Researcher: The target is single-stranded DNA-binding protein: MRTGFYIVGVLKGYKASTFTNRDTGEVKDKHNIGIQLQDPDGYGGYNTTTQEIKVDERCINEGFKRTIQQHKDKLVMILVYPREWAMDGGRKGITYNFDENSMIQPIDENK

The starting minibinder is: MRRLTVRELIEAIRRAFRGGAKVREREAPDGLRIEFISPDGVVVLQYAADISDEELRQALEFVLEDVRRRA

The two are predicted to dock like this:
Amino acid sequence: MRTGFYIVGVLKGYKASTFTNRDTGEVKDKHNIGIQLQDPDGYGGYNTTTQEIKVDERCINEGFKRTIQQHKDKLVMILVYPREWAMDGGRKGITYNFDENSMIQPIDENK
Amino acid sequence: MRRLTVRELIEAIRRAFRGGAKVREREAPDGLRIEFISPDGVVVLQYAADISDEELRQALEFVLEDVRRRA
Repeated sequence: MRTGFYIVGVLKGYKASTFTNRDTGEVKDKHNIGIQLQDPDGYGGYNTTTQEIKVDERCINEGFKRTIQQHKDKLVMILVYPREWAMDGGRKGITYNFDENSMIQPIDENK
Repeated sequence: MRRLTVRELIEAIRRAFRGGAKVREREAPDGLRIEFISPDGVVVLQYAADISDEELRQALEFVLEDVRRRA
């Protein structure tokens, strides 16, 4: 098994968007996988949230897109590479990266 | 066929790593983590704190099969 960090959740899909760098004016592509997580709502039920996983553009091809479509709305494990970040003003968080060494593993409920 | 519990699966995975793994269960800002730490590497599973037993069992079953396949 490939060692590493896996996010377990329901695969929601792939999203591509454009982004303009405010410092240079360059238009850049942003690619994300969405994975659904369930958090308690405090009333005995759950809120759904979507964790975005940043996808390296080198991974984007028809095979990748087909994999996403095949497993949409199913429980998966996704091998990712976490990167911590901090910004001026005290904001911080974790970006989860999907690169050429990453994988999406479907988890079959019927076996 | 009897399915293993979450605890039984964690123990089975621990033993399946060559030489055995150290297991750590931790809270994280964005969920919970189970870490399997061995000389051959580390496997971390991160999931929502309220993941169902069935969903977590499915993930652990996959990990167990994969670790055994590599042995």

Modeller: All structures and binding changes here come from computed predictions, not measurements.

Researcher: In the first round, is the binder variant R18→P + D30→R worse at binding than the start?

Modeller: No, it is predicted to be better and becomes the incumbent, the best design so far. In a binder loop, D30 hydrogen-bonds to target Y96. R30 instead lies against target L37, D39 and Q51, forming a salt bridge with D39 and a hydrogen bond with Q51. Binder A48 and A49 also engage target Q38, while some packing on target M1 and V8 goes. Loop position 18 has no steady contact either way, so the arginine is the likelier contributor, though the pair is never separated.

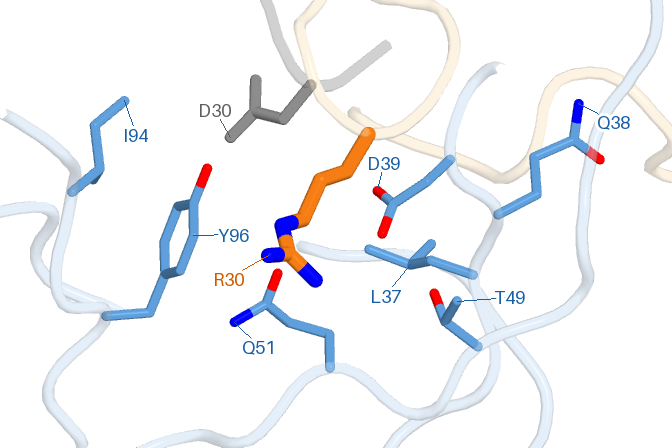
D30→R near target L37, D39, Q51 and Y96, with the old side chain gray, the new one orange and target residues blue. These views use one predicted model apiece and draw its polar contacts as dashes; some don't hold up in repeat predictions, and the text doesn't count them.

Researcher: True or false: V42→L strengthens binding to the target.

Modeller: False; predicted binding gets weaker, so valine stays. Either residue, in the binder's third strand, makes a backbone hydrogen bond with target G4. Elsewhere, binder V43, V63 and D66 lose contacts with target M1 or T3, while new ones form with target Y6, I107 and D108. The longer side chain may unsettle the fit around the target's N-terminus.

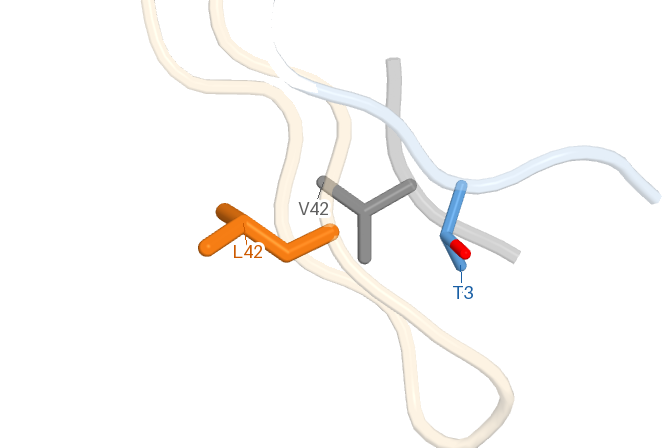
V42→L beside target T3.

Researcher: Does Q58→F + V63→F give the target a stronger partner than the incumbent?

Modeller: No, a far weaker one is predicted. Both sit in the binder's second helix, where Q58 grazes target L75 and I107, and V63 rests against target M1 and M77. The variant cannot be placed reliably. An aromatic ring may be too bulky, but neither mutation can be blamed alone.

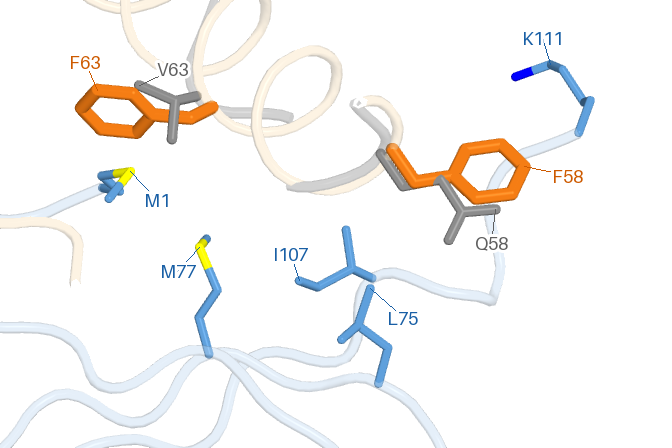
Q58→F + V63→F laid onto the earlier pose, near target M1, L75, M77 and I107.

Researcher: Is the D40→S variant worse at binding than the incumbent?

Modeller: Yes, far worse in the prediction. Aspartate and serine in this binder loop both just brush target T3, and binder V43 even gains packing on target M1. The contacts don't explain the drop.

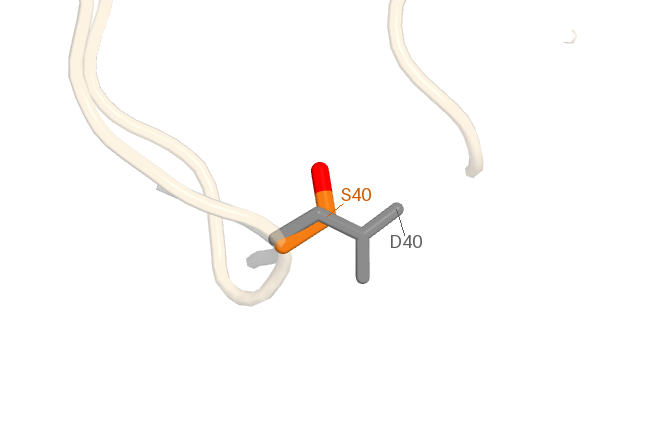
D40→S, with no target residue close enough to be drawn.

Researcher: True or false: Q58→I strengthens binding.

Modeller: True, modelled binding improves, and this is the new incumbent. Where glutamine only skims target L75 and I107, isoleucine packs against I107, plausibly because a nonpolar side chain suits that hydrophobic patch. Binder A48 and A49 gain backbone-to-backbone hydrogen bonds with target V8 and Q38, and the backbone of binder G31 bonds to target D39. Binder L45 leaves target V8 and binder R30 loses its salt bridge, which therefore looks dispensable.

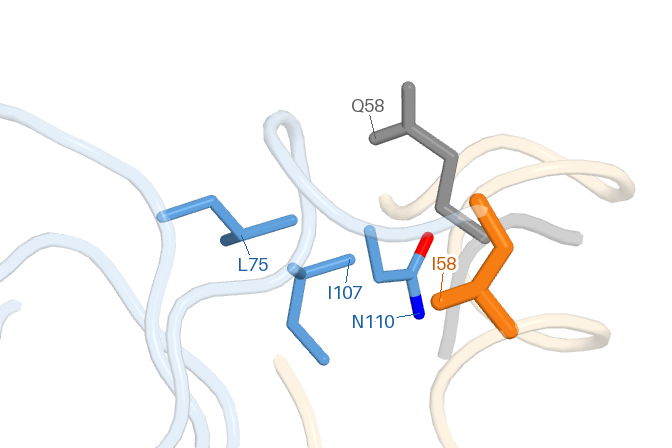
Q58→I near target L75, I107 and N110.

Researcher: Would V42→Y give the target a stronger partner?

Modeller: No, the expected partner is much weaker. In the incumbent, V42 pairs its backbone with both target R2 and G4. Tyrosine keeps only the G4 bond, although binder V67 gains packing on target M1. The large ring may disturb this end of the strand pairing.

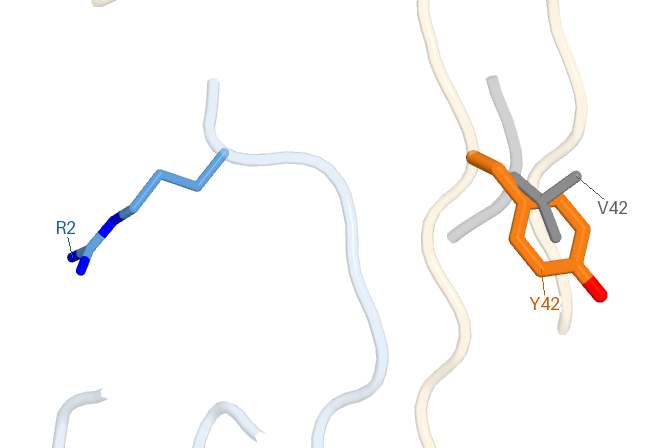
V42→Y beside target R2.

Researcher: Is V43→M + V44→L worse at binding than the incumbent?

Modeller: Yes, it is predicted to be far worse. In the binder's third strand, V43 rests on target Y6, while V44 bonds to the backbone of target G4 and Y6 and leans on target F5. No dependable pose emerges for the variant. Valine branches at its beta carbon, which favors strands, so losing two may loosen the pairing.

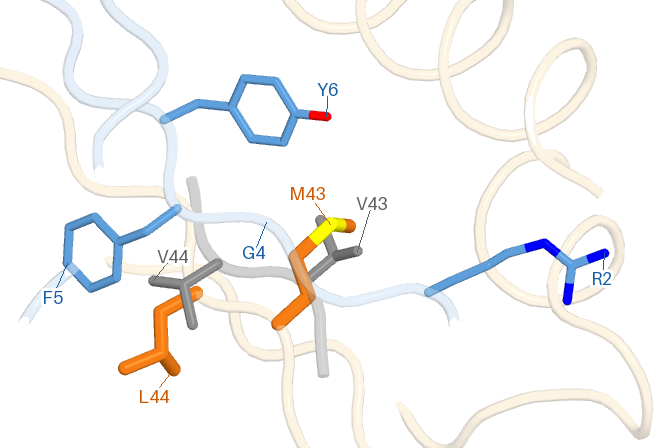
V43→M + V44→L laid onto the earlier pose, near target G4, F5 and Y6.

Researcher: True or false: E27→G strengthens binding.

Modeller: False; computed binding falls sharply. E27, in the binder's first strand, only grazes target P40, and glycine has no lasting contact. So small a loss hardly explains the result; glycine's flexibility may destabilize the binder's own sheet.

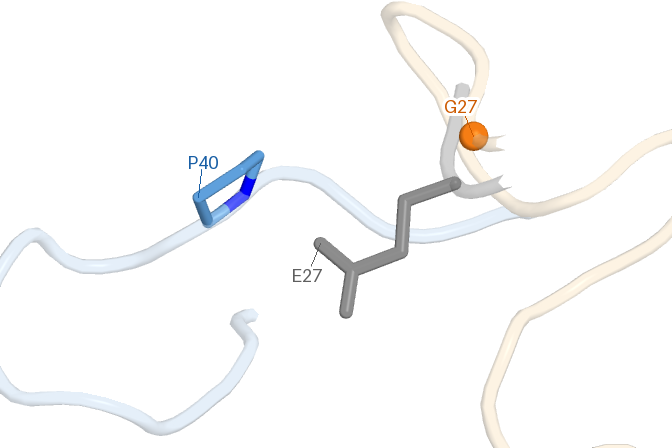
E27→G beside target P40.

Researcher: Does V42→S make a stronger partner than the incumbent?

Modeller: No, a much weaker one, by the prediction. Valine's backbone bonds with target R2 and G4 give way to an uncertain pose. Serine has the same backbone groups, so I infer that valine's shape and strand preference help position them.

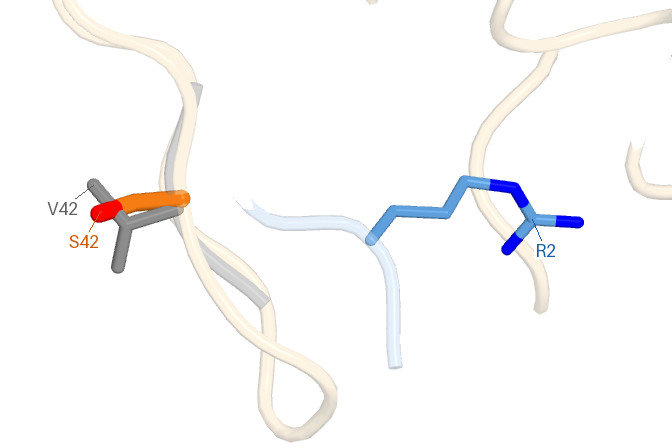
V42→S laid onto the earlier pose, beside target R2.

Researcher: Is the A49→Y + A59→G variant worse at binding?

Modeller: Yes, far worse as modelled. Binder loop residue A49 pairs with the backbone of target Q38 and nestles against target P40 and Y46. In the binder's second helix, A59 lightly touches target V8, M77 and I107. The variant has no trustworthy placement. Tyrosine could crowd the loop, glycine could weaken the helix, or both.

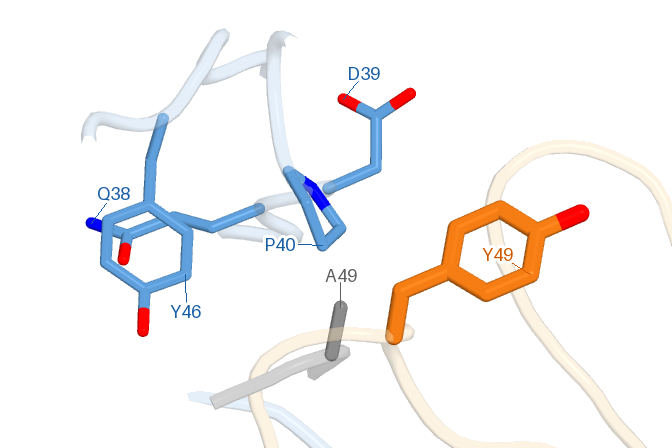
A49→Y near target Q38, D39, P40 and Y46.

Researcher: True or false: V44→I strengthens binding.

Modeller: False; predicted binding gets much weaker. Isoleucine keeps this strand position's backbone bonds with target G4 and Y6 and its packing on target F5. The contacts leave it unexplained why one extra carbon costs so much.

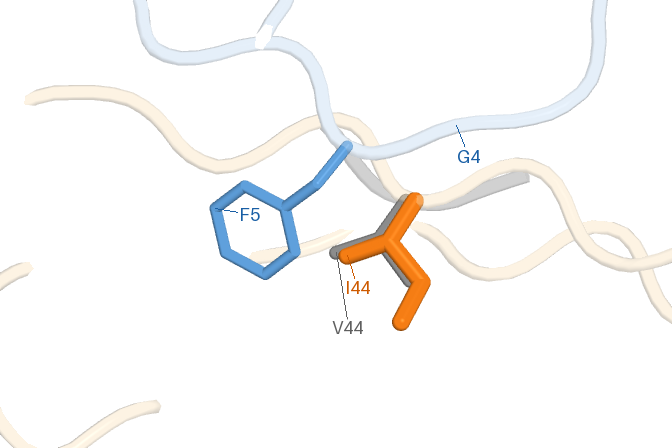
V44→I beside target G4 and F5.

Researcher: Does the target get a stronger partner from P29→Y + R30→Y?

Modeller: No, a far weaker one is expected. At binder loop position 29, proline and tyrosine both only skim the target around D39. Binder Y30 lies against target L37, D39 and T49 but lacks arginine's hydrogen bonds to target Q51 and the T50 backbone. Binder A48 also stops packing on target Q38, while binder I58 reaches target E109. The lost hydrogen bonds may matter, though this round doesn't isolate them.

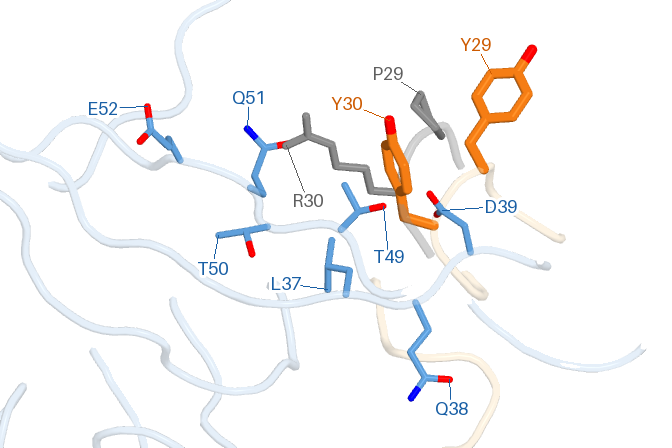
P29→Y + R30→Y near target L37, D39, T49, T50 and Q51.

Researcher: Is V42→E worse at binding than the incumbent?

Modeller: Yes, predicted binding is far worse. The backbone bonds to target R2 and G4 disappear, glutamate finds no steady contact, the binder shifts, and its V63 leaves target M77. Like leucine, tyrosine and serine, glutamate lacks the compact, beta-branched shape this position seems to prefer.

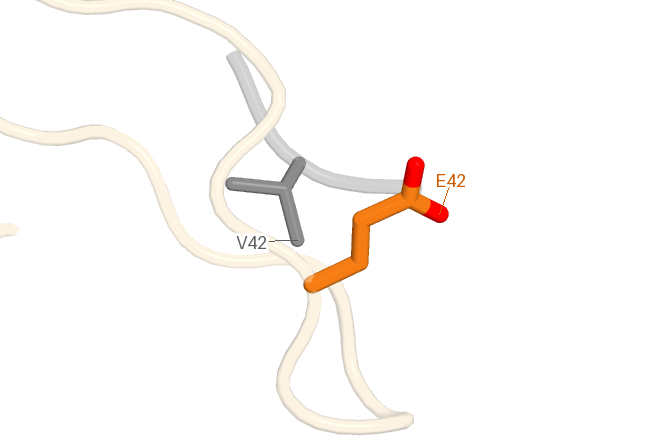
V42→E with the old binder laid onto the new pose and no target residue close enough to be drawn.

Researcher: True or false: V67→E strengthens binding.

Modeller: False; modelled binding weakens greatly. In the binder's second helix, V67 hydrogen-bonds through its backbone to target R2, whereas glutamate merely brushes target M1. Binder V63 and D66 lose packing and a hydrogen bond, respectively, with target Y6, although binder L45 and R70 gain packing. A charge here may change how the helix sits.

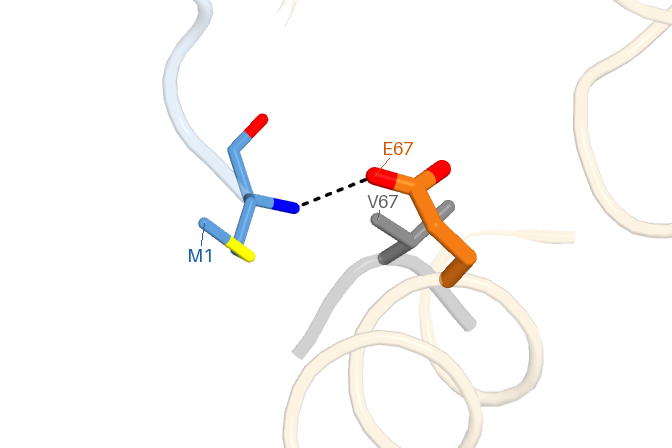
V67→E beside target M1, with the old binder laid onto the new pose.

Researcher: Would Y47→N + R70→Q make a stronger partner?

Modeller: No, the prediction is a much weaker one. In the binder's third strand, N47 still touches target V8, as Y47 does, but offers less nonpolar surface. Near the helix end, binder R70 bonds to the backbone of target T3, while Q70 bonds to that of M1. Binder R30 regains its salt bridge with target D39 but releases target Q51, and binder G31 loses its bond to D39. Either mutation could be responsible.

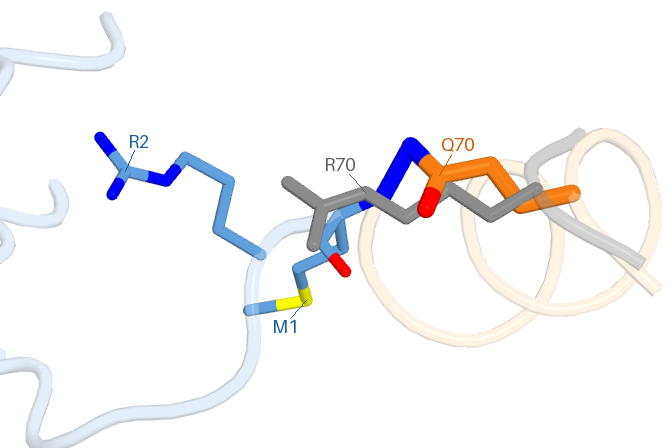
R70→Q near target M1 and R2, with the old binder laid onto the new pose.

Researcher: Is the I51→W variant worse at binding?

Modeller: Yes, it is computed to be far worse. I51, in the loop before the binder's second helix, just reaches target V8, and the tryptophan variant has no reliable pose. A light contact need not mean spare room, and the large ring may not fit.

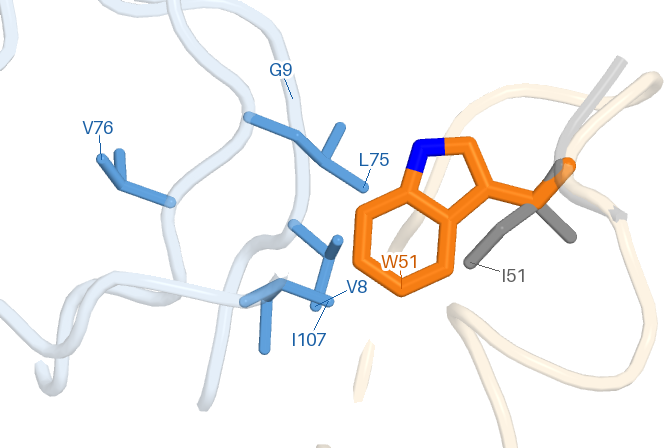
I51→W laid onto the earlier pose, near target V8, L75 and I107.

Researcher: True or false: A48→S strengthens binding.

Modeller: True, predicted binding improves, making this the incumbent. In the loop after the binder's third strand, alanine pairs with the backbone of target V8 and packs against target L37 and Q38. Serine keeps the V8 and L37 contacts and trades the Q38 packing for a hydrogen bond to that residue's backbone. Binder I51 also settles against target L75. The small hydroxyl probably satisfies a polar group without crowding it.

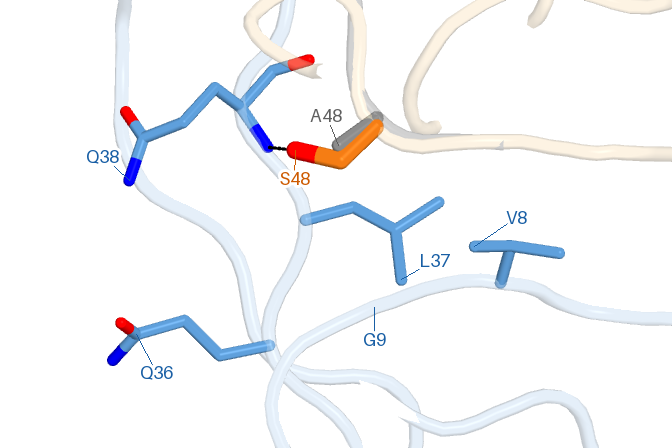
A48→S near target V8, L37 and Q38.

Researcher: Which design is best overall?

Modeller: The one carrying R18→P + D30→R + A48→S + Q58→I, predicted to bind far better than the start, with a confidently modelled interface. Its sequence is: MRRLTVRELIEAIRRAFPGGAKVREREAPRGLRIEFISPDGVVVLQYSADISDEELRIALEFVLEDVRRRA

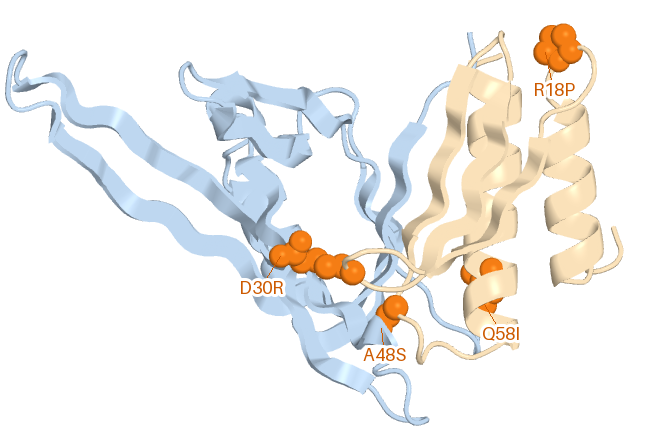
The whole final complex, with the target pale blue, the binder pale orange and side chains that differ from the start as orange spheres.

Researcher: What does this target want from a binder?

Modeller: The predictions favor backbone pairing of binder V42, V44, Q46 and S48 along target R2, G4, Y6 and V8, continued by binder A49 with target Q38. Valine beats every replacement tried at binder positions 42 and 44, and a small hydrogen-bonding side chain suits 48. They also favor arginine at binder position 30, reaching target T50 and Q51, and a nonpolar helix face, with binder I58, F62 and V63 covering target I107 and M77.

Binder E27, D40 and V67 are worth keeping despite their sparse contacts; in the final model, D40 forms a salt bridge with target R2. The predictions disfavor glutamate at binder position 42 or 67, and every variant that introduces a glycine or an aromatic ring fares far worse, though several of those carry two mutations.